Designing a nanobody against a phage tail assembly chaperone

The target was a phage tail assembly chaperone from Acinetobacter tandoii, possibly a single domain of it: MNTANAIALPNLASLFLAAADNREIETHEIEGLGKVGIKKLSIAARDEWVASEKHSTICLLQNAVCDPDTGSLVLKEIELERLKELPTTIVDSLIEKIFKHNGMKTVKDLREEQQSEELKNSKADQS

The starting nanobody, numbered sequentially along the chain rather than by an antibody scheme: QVKLQESGGGLVQPGGSLRLSCASSVPVRVWDIMGWYRQAPGKQRELVAGIASDGSPNYADSVKGRFTISRDDAKNTVFLQMNSLTTEDTAVYYCNARREILKVLFDYWGQGTQVTVSS

Nothing was tested at the bench, so all structures and effects on binding are a model's predictions.

Round 1. The first edit was I to V at position 33, in CDR1 of the nanobody, where the isoleucine made no consistent contact with the target. Predicted binding was essentially unchanged, and the starting design remained the parent, the best design so far. The valine also stayed clear of the target. Elsewhere, the binder's Y108 gained a hydrogen bond to the target's D47, while the binder's V2 lost contact with the target's V50. Valine is isoleucine with one carbon fewer, and such a mild change away from the interface probably had little to disturb.

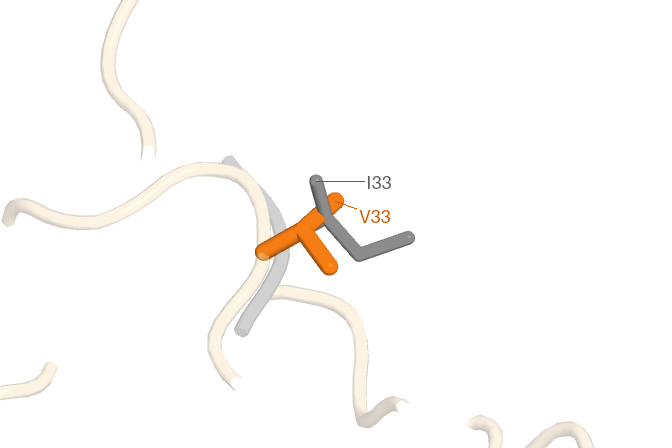
The I to V edit at position 33, with the old side chain gray and the new one orange; target residues, blue in these close-ups, are too distant to appear here. Each close-up shows one of several predicted models, with close polar atoms joined by dashes; only those that persist from model to model count as bonds in the text.

Round 2. In CDR2, the edit was S to G at position 56. This serine had no stable partner on the target. The calculation neither favored nor disfavored the variant, and the parent was kept. Glycine made no contact either. It removes a hydroxyl group and loosens the backbone, but neither seemed to matter this far from the binding surface.

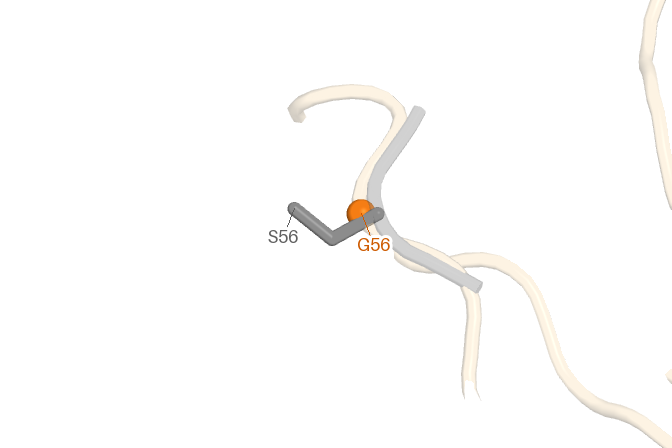
The S to G edit at binder position 56, with no target residue near enough to show.

Round 3. CDR3 received the edit L to Q at position 102. The leucine had nestled against the target's W49, I95 and F99, a cluster of hydrophobic side chains. The variant was predicted to bind more weakly and was set aside. Glutamine still touched W49 and formed a hydrogen bond with the target's T57, but it lost I95 and F99. A polar amide gives up favorable interactions with water when it is buried, and one new hydrogen bond apparently did not repay that cost and the lost nonpolar contact.

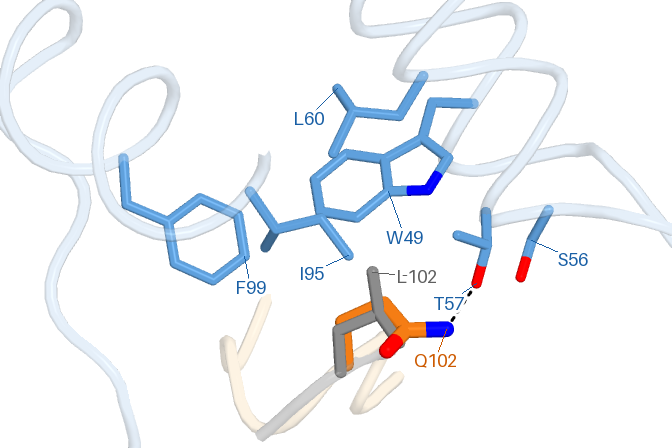
The L to Q edit at position 102, among the target's W49, T57, I95 and F99.

Round 4. The edit F to D at position 106 replaced a CDR3 ring that lay against the target's R46, W49 and V50. This design was expected to be a much weaker binder, so the parent stood. The model could not place it on the target with confidence, which left no new contacts to interpret. Aspartate might seem a natural partner for R46, but an arginine also offers a long hydrocarbon stem. Together with W49 and V50, that stem probably formed a surface better suited to a broad nonpolar ring than to a small charged group.

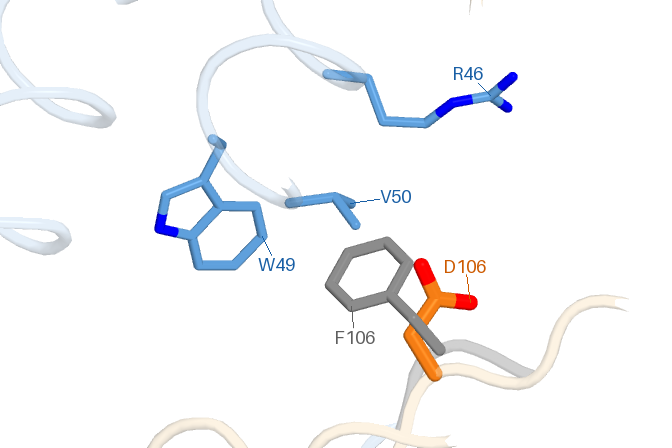
The F to D edit at binder position 106, with the target's R46, W49 and V50.

Round 5. In CDR1, the edit was V to I at position 26, where the valine touched the target's A51. Expected affinity stayed about level, and the edit was not retained. Isoleucine kept the contact with A51 and also reached the target's V50. There was evidently room for another carbon, but a small additional contact need not translate into a gain.

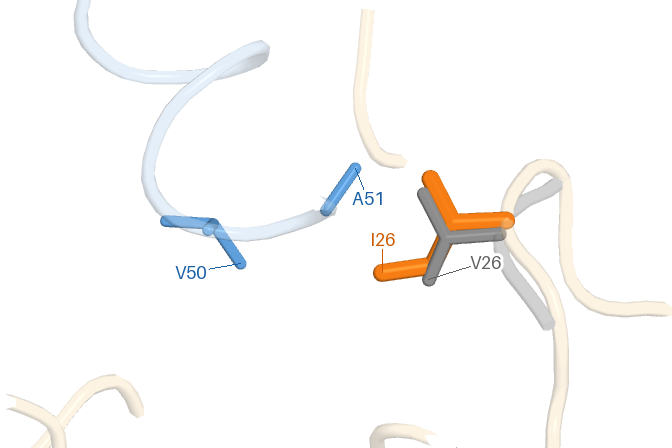
The V to I edit at position 26, beside the target's V50 and A51.

Round 6. Near the base of CDR3 came the edit R to I at position 98. The arginine had no lasting contact with the target. The variant was predicted to bind about as well as the parent, which stayed in place. Isoleucine did not engage the target either. Exchanging a long, charged side chain for a branched, nonpolar one is chemically drastic, so the lack of response suggested that the interface did not rely on this charge.

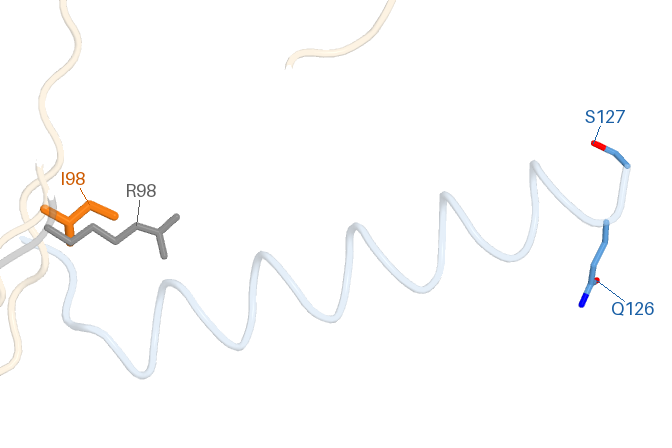
The R to I edit at position 98, with the target's Q126 and S127.

Round 7. The same arginine, free of regular target contacts, underwent the edit R to K at position 98. The calculation showed no real preference, and the parent was unchanged. Lysine preserved the positive charge and likewise found no partner. With charged and nonpolar residues faring alike, this side chain probably contributed little to recognition.

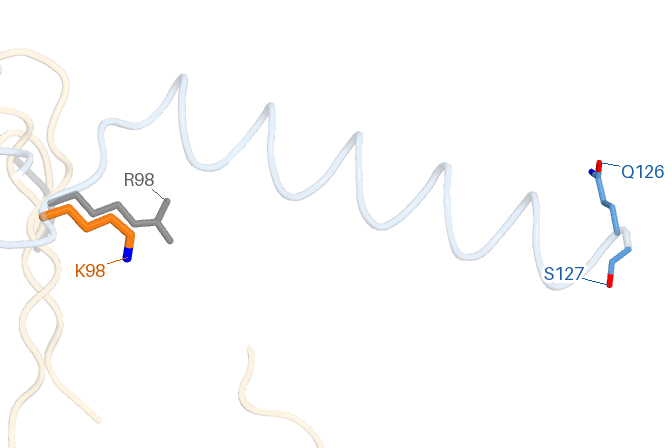
The R to K edit at position 98, shown with Q126 and S127 of the target.

Round 8. The edit I to L at position 101 altered a CDR3 residue that rested on the target's W49 and V50. It was expected to enhance affinity, and the variant became the new parent. Leucine kept the contact with W49 but lost the one with V50, so the contacts alone did not explain the gain. The two residues are isomers, with isoleucine branching next to the backbone and leucine one carbon farther out. That difference may have eased the loop's conformation or improved the fit against the tryptophan.

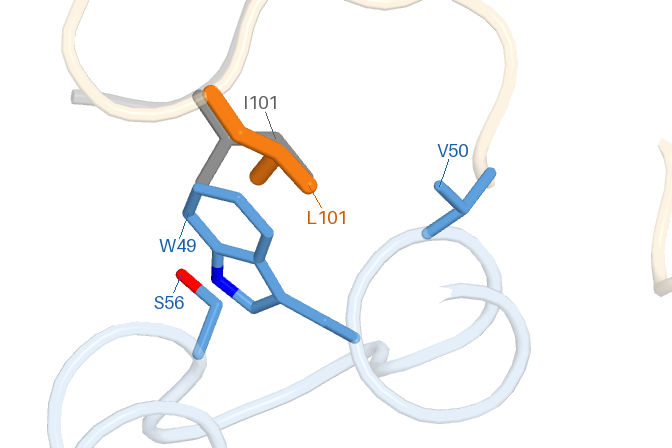
The I to L edit at position 101, near the target's W49, V50 and S56.

Round 9. With L101 now in the parent, the next edit was R to Y at position 99. This CDR3 arginine donated hydrogen bonds to the backbone of the target's V50 and S52. The calculation strongly disfavored the variant, and it was dropped. No reliable bound arrangement emerged. V50 and S52 lie where a target helix gives way to a loop, and helix ends often expose carbonyl oxygens that welcome a positively charged donor. A rigid, neutral tyrosine probably could not reach and satisfy them as arginine did.

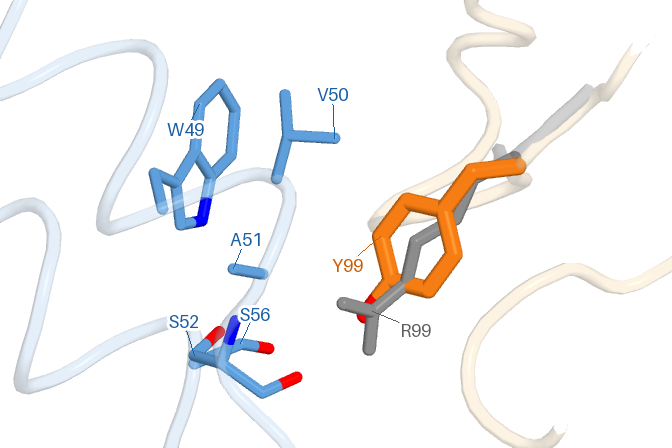
The R to Y edit at binder position 99, with target residues W49 through S52 and S56.

Round 10. In CDR1, the edit W to Y at position 31 changed a tryptophan that leaned on the target's V50. A large reduction in affinity was expected, and the parent was retained. The model was uncertain how this variant would sit on the target. Although both residues are aromatic, tyrosine is smaller and ends in a polar hydroxyl. Tryptophan's double ring may have been needed to cover V50 or to brace the binder's own loops, though its single target partner did not by itself explain so large an effect.

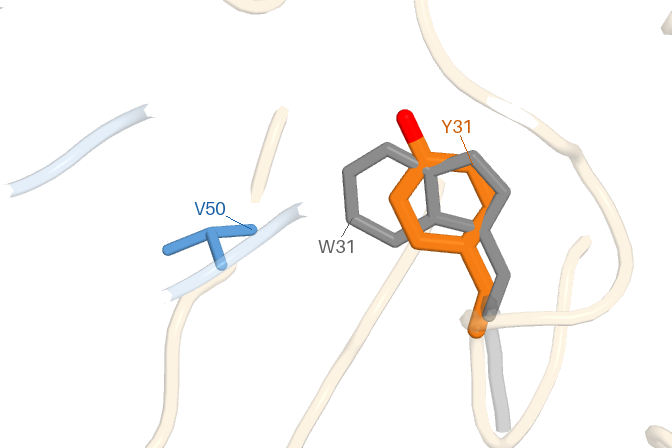
The W to Y edit at position 31, next to the target's V50.

Round 11. The edit R to N at position 99 returned to the arginine that bonded to the target backbone at V50 and S52. This variant was predicted to bind far more weakly and was not carried forward. Its placement was too uncertain for contacts to be assigned. Asparagine can donate hydrogen bonds, but it is short and uncharged, so it likely lacked both the reach and the electrostatic attraction of arginine.

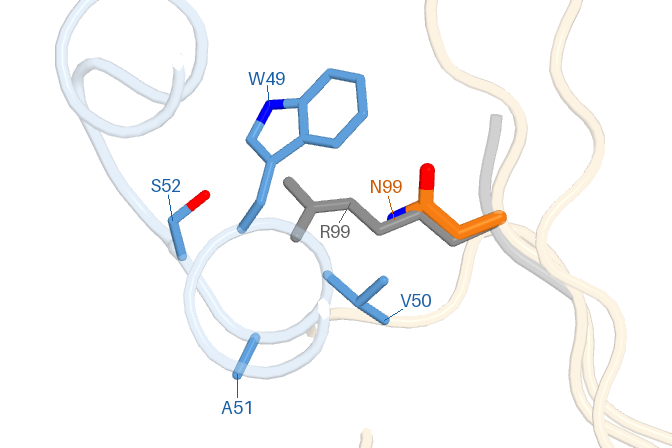
The R to N edit at binder position 99, alongside the target's W49, V50, A51 and S52.

Round 12. The edit R to K at position 99 again replaced the binder's hydrogen-bond donor to the target's V50 and S52. The result was expected to be a weaker binder, though the loss was smaller than with tyrosine or asparagine, and the parent kept its arginine. Lysine maintained the backbone hydrogen bonds to both residues and added a nonpolar contact with V50. Length and positive charge thus seemed enough to preserve the binding mode. The contacts did not account for the shortfall, but arginine's flat guanidinium group may bridge the backbone oxygens with better geometry than a single amino group.

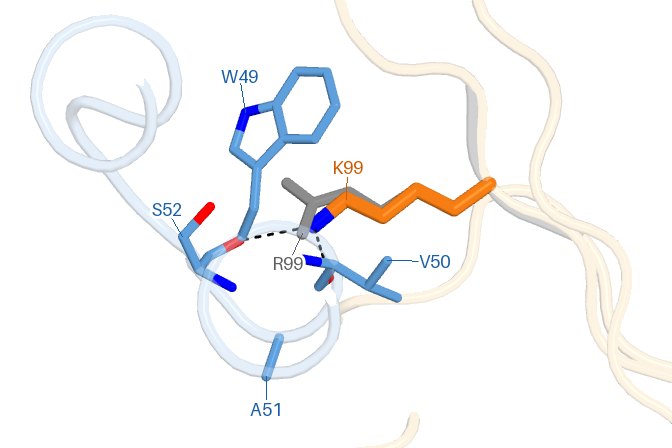
The R to K edit at binder position 99, with the target stretch from W49 to S52.

Round 13. The edit L to W at position 102 exchanged the leucine seated among the target's W49, I95 and F99. It was heavily disfavored by the calculation, leaving the parent as it was. The model found no dependable way to dock the variant. Tryptophan is largely hydrophobic, but it was probably too bulky for this pocket. Taken with the glutamine of round 3, it suggested that the site selected for both nonpolar character and moderate size.

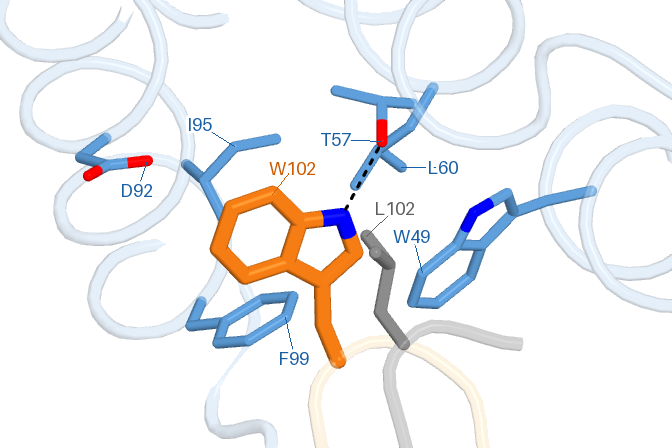
The L to W edit at position 102, with the target's W49, T57, L60, D92, I95 and F99.

Round 14. At the end of CDR3, the edit was Y to I at position 108, where the tyrosine ring lay against the target's V50. Weaker binding was predicted, and the edit was discarded. Isoleucine made no persistent target contact. The binder's L101 picked up a contact with V50, but this evidently did not compensate. Hydrophobicity alone seemed insufficient at position 108, perhaps because the shorter, branched side chain could not span the distance that the ring did.

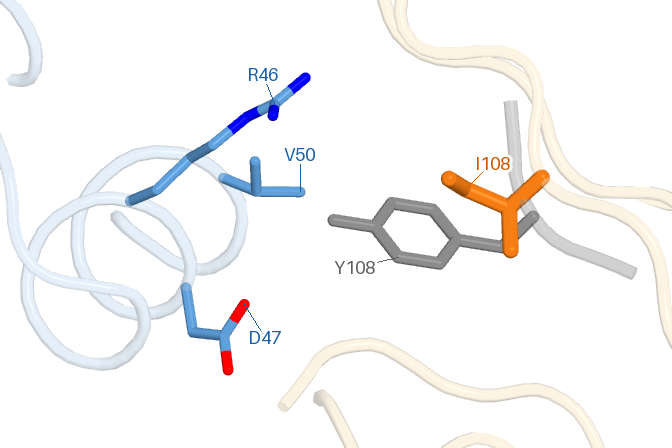
The Y to I edit at position 108, near the target's R46, D47 and V50.

Round 15. The tyrosine adjoining the target's V50 was next given the edit Y to K at position 108. This was expected to reduce affinity sharply, so the parent held. The modelled complex was too doubtful to yield contacts. Lysine has length, but it lacks a flat nonpolar face and brings a charge close to V50. It might have paired with the target's D47, yet it could also have been repelled by the neighboring R46. Both substitutions at this position pointed to the value of the ring.

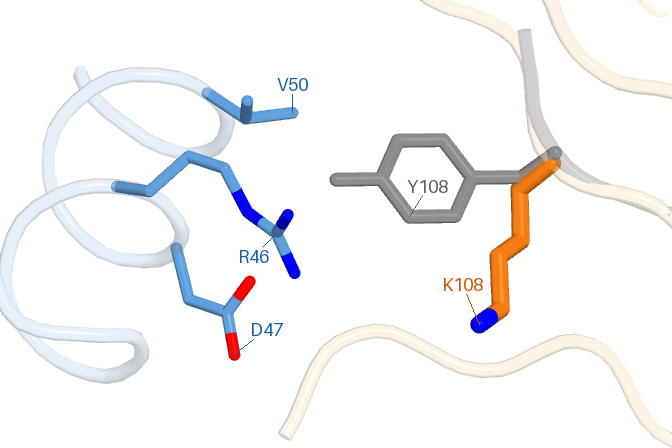
The Y to K edit at position 108, with R46, D47 and V50 of the target.

Round 16. Within CDR3, the edit was K to G at position 103. The lysine touched the target's T106, and its backbone formed a hydrogen bond with the backbone of the target's V107. The variant was predicted to bind much more tightly and became the parent. Glycine gave up the T106 contact but kept the hydrogen bond, which requires no side chain. The contacts offered no direct explanation for the gain. Glycine may have allowed a backbone turn that strains other residues, or removing the lysine may have relieved crowding or charge repulsion near the target's K105.

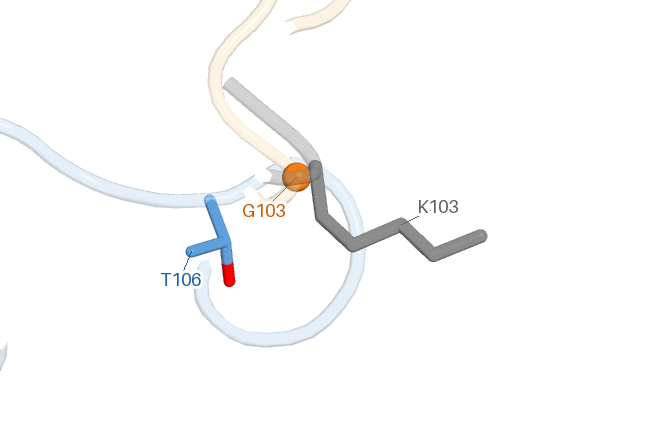
The K to G edit at position 103, beside the target's T106.

The best design overall carried two edits, I to L at position 101 and K to G at position 103. It was expected to be a much stronger binder than the starting nanobody, and its interface was modelled with confidence.

Its sequence was: QVKLQESGGGLVQPGGSLRLSCASSVPVRVWDIMGWYRQAPGKQRELVAGIASDGSPNYADSVKGRFTISRDDAKNTVFLQMNSLTTEDTAVYYCNARRELLGVLFDYWGQGTQVTVSS

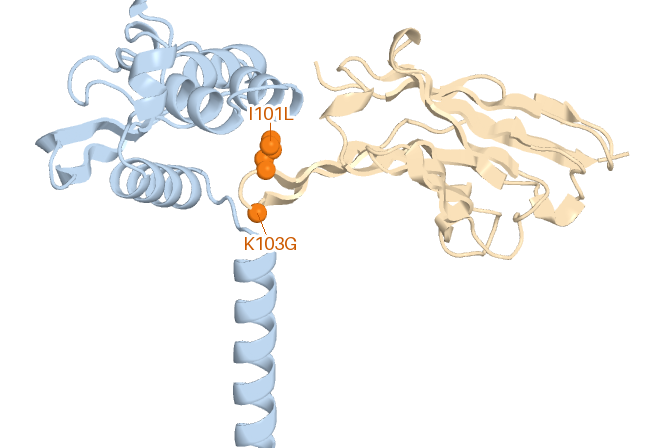
The whole final complex, with the target pale blue, the binder pale orange and the residues changed from the start as orange spheres.

For this target, the predictions favored a binder that surrounded the target's helical W49 and V50 with well-fitted nonpolar side chains, mostly from CDR3. On the binder, that meant leucine at 101 against W49, leucine at 102 in the pocket formed by W49, I95 and F99, and aromatic rings at 31, 106 and 108 around V50. Polar recognition went through the target's backbone: the binder's R99 bonded to V50 and S52, and the binder's position 103, where glycine was much preferred to lysine, bonded to V107. Binder positions 33, 56 and 98 made no consistent contact and tolerated the edits tried, as did position 26 at the rim.

The predictions argued against a polar or oversized residue at 102, a charged residue in place of the ring at 106 or 108, and an aliphatic substitute at 108. They also disfavored shrinking W31 to tyrosine or replacing R99, even with lysine. Throughout, the calculation appeared to reward the right shape and chemistry at each position more than simply adding contacts.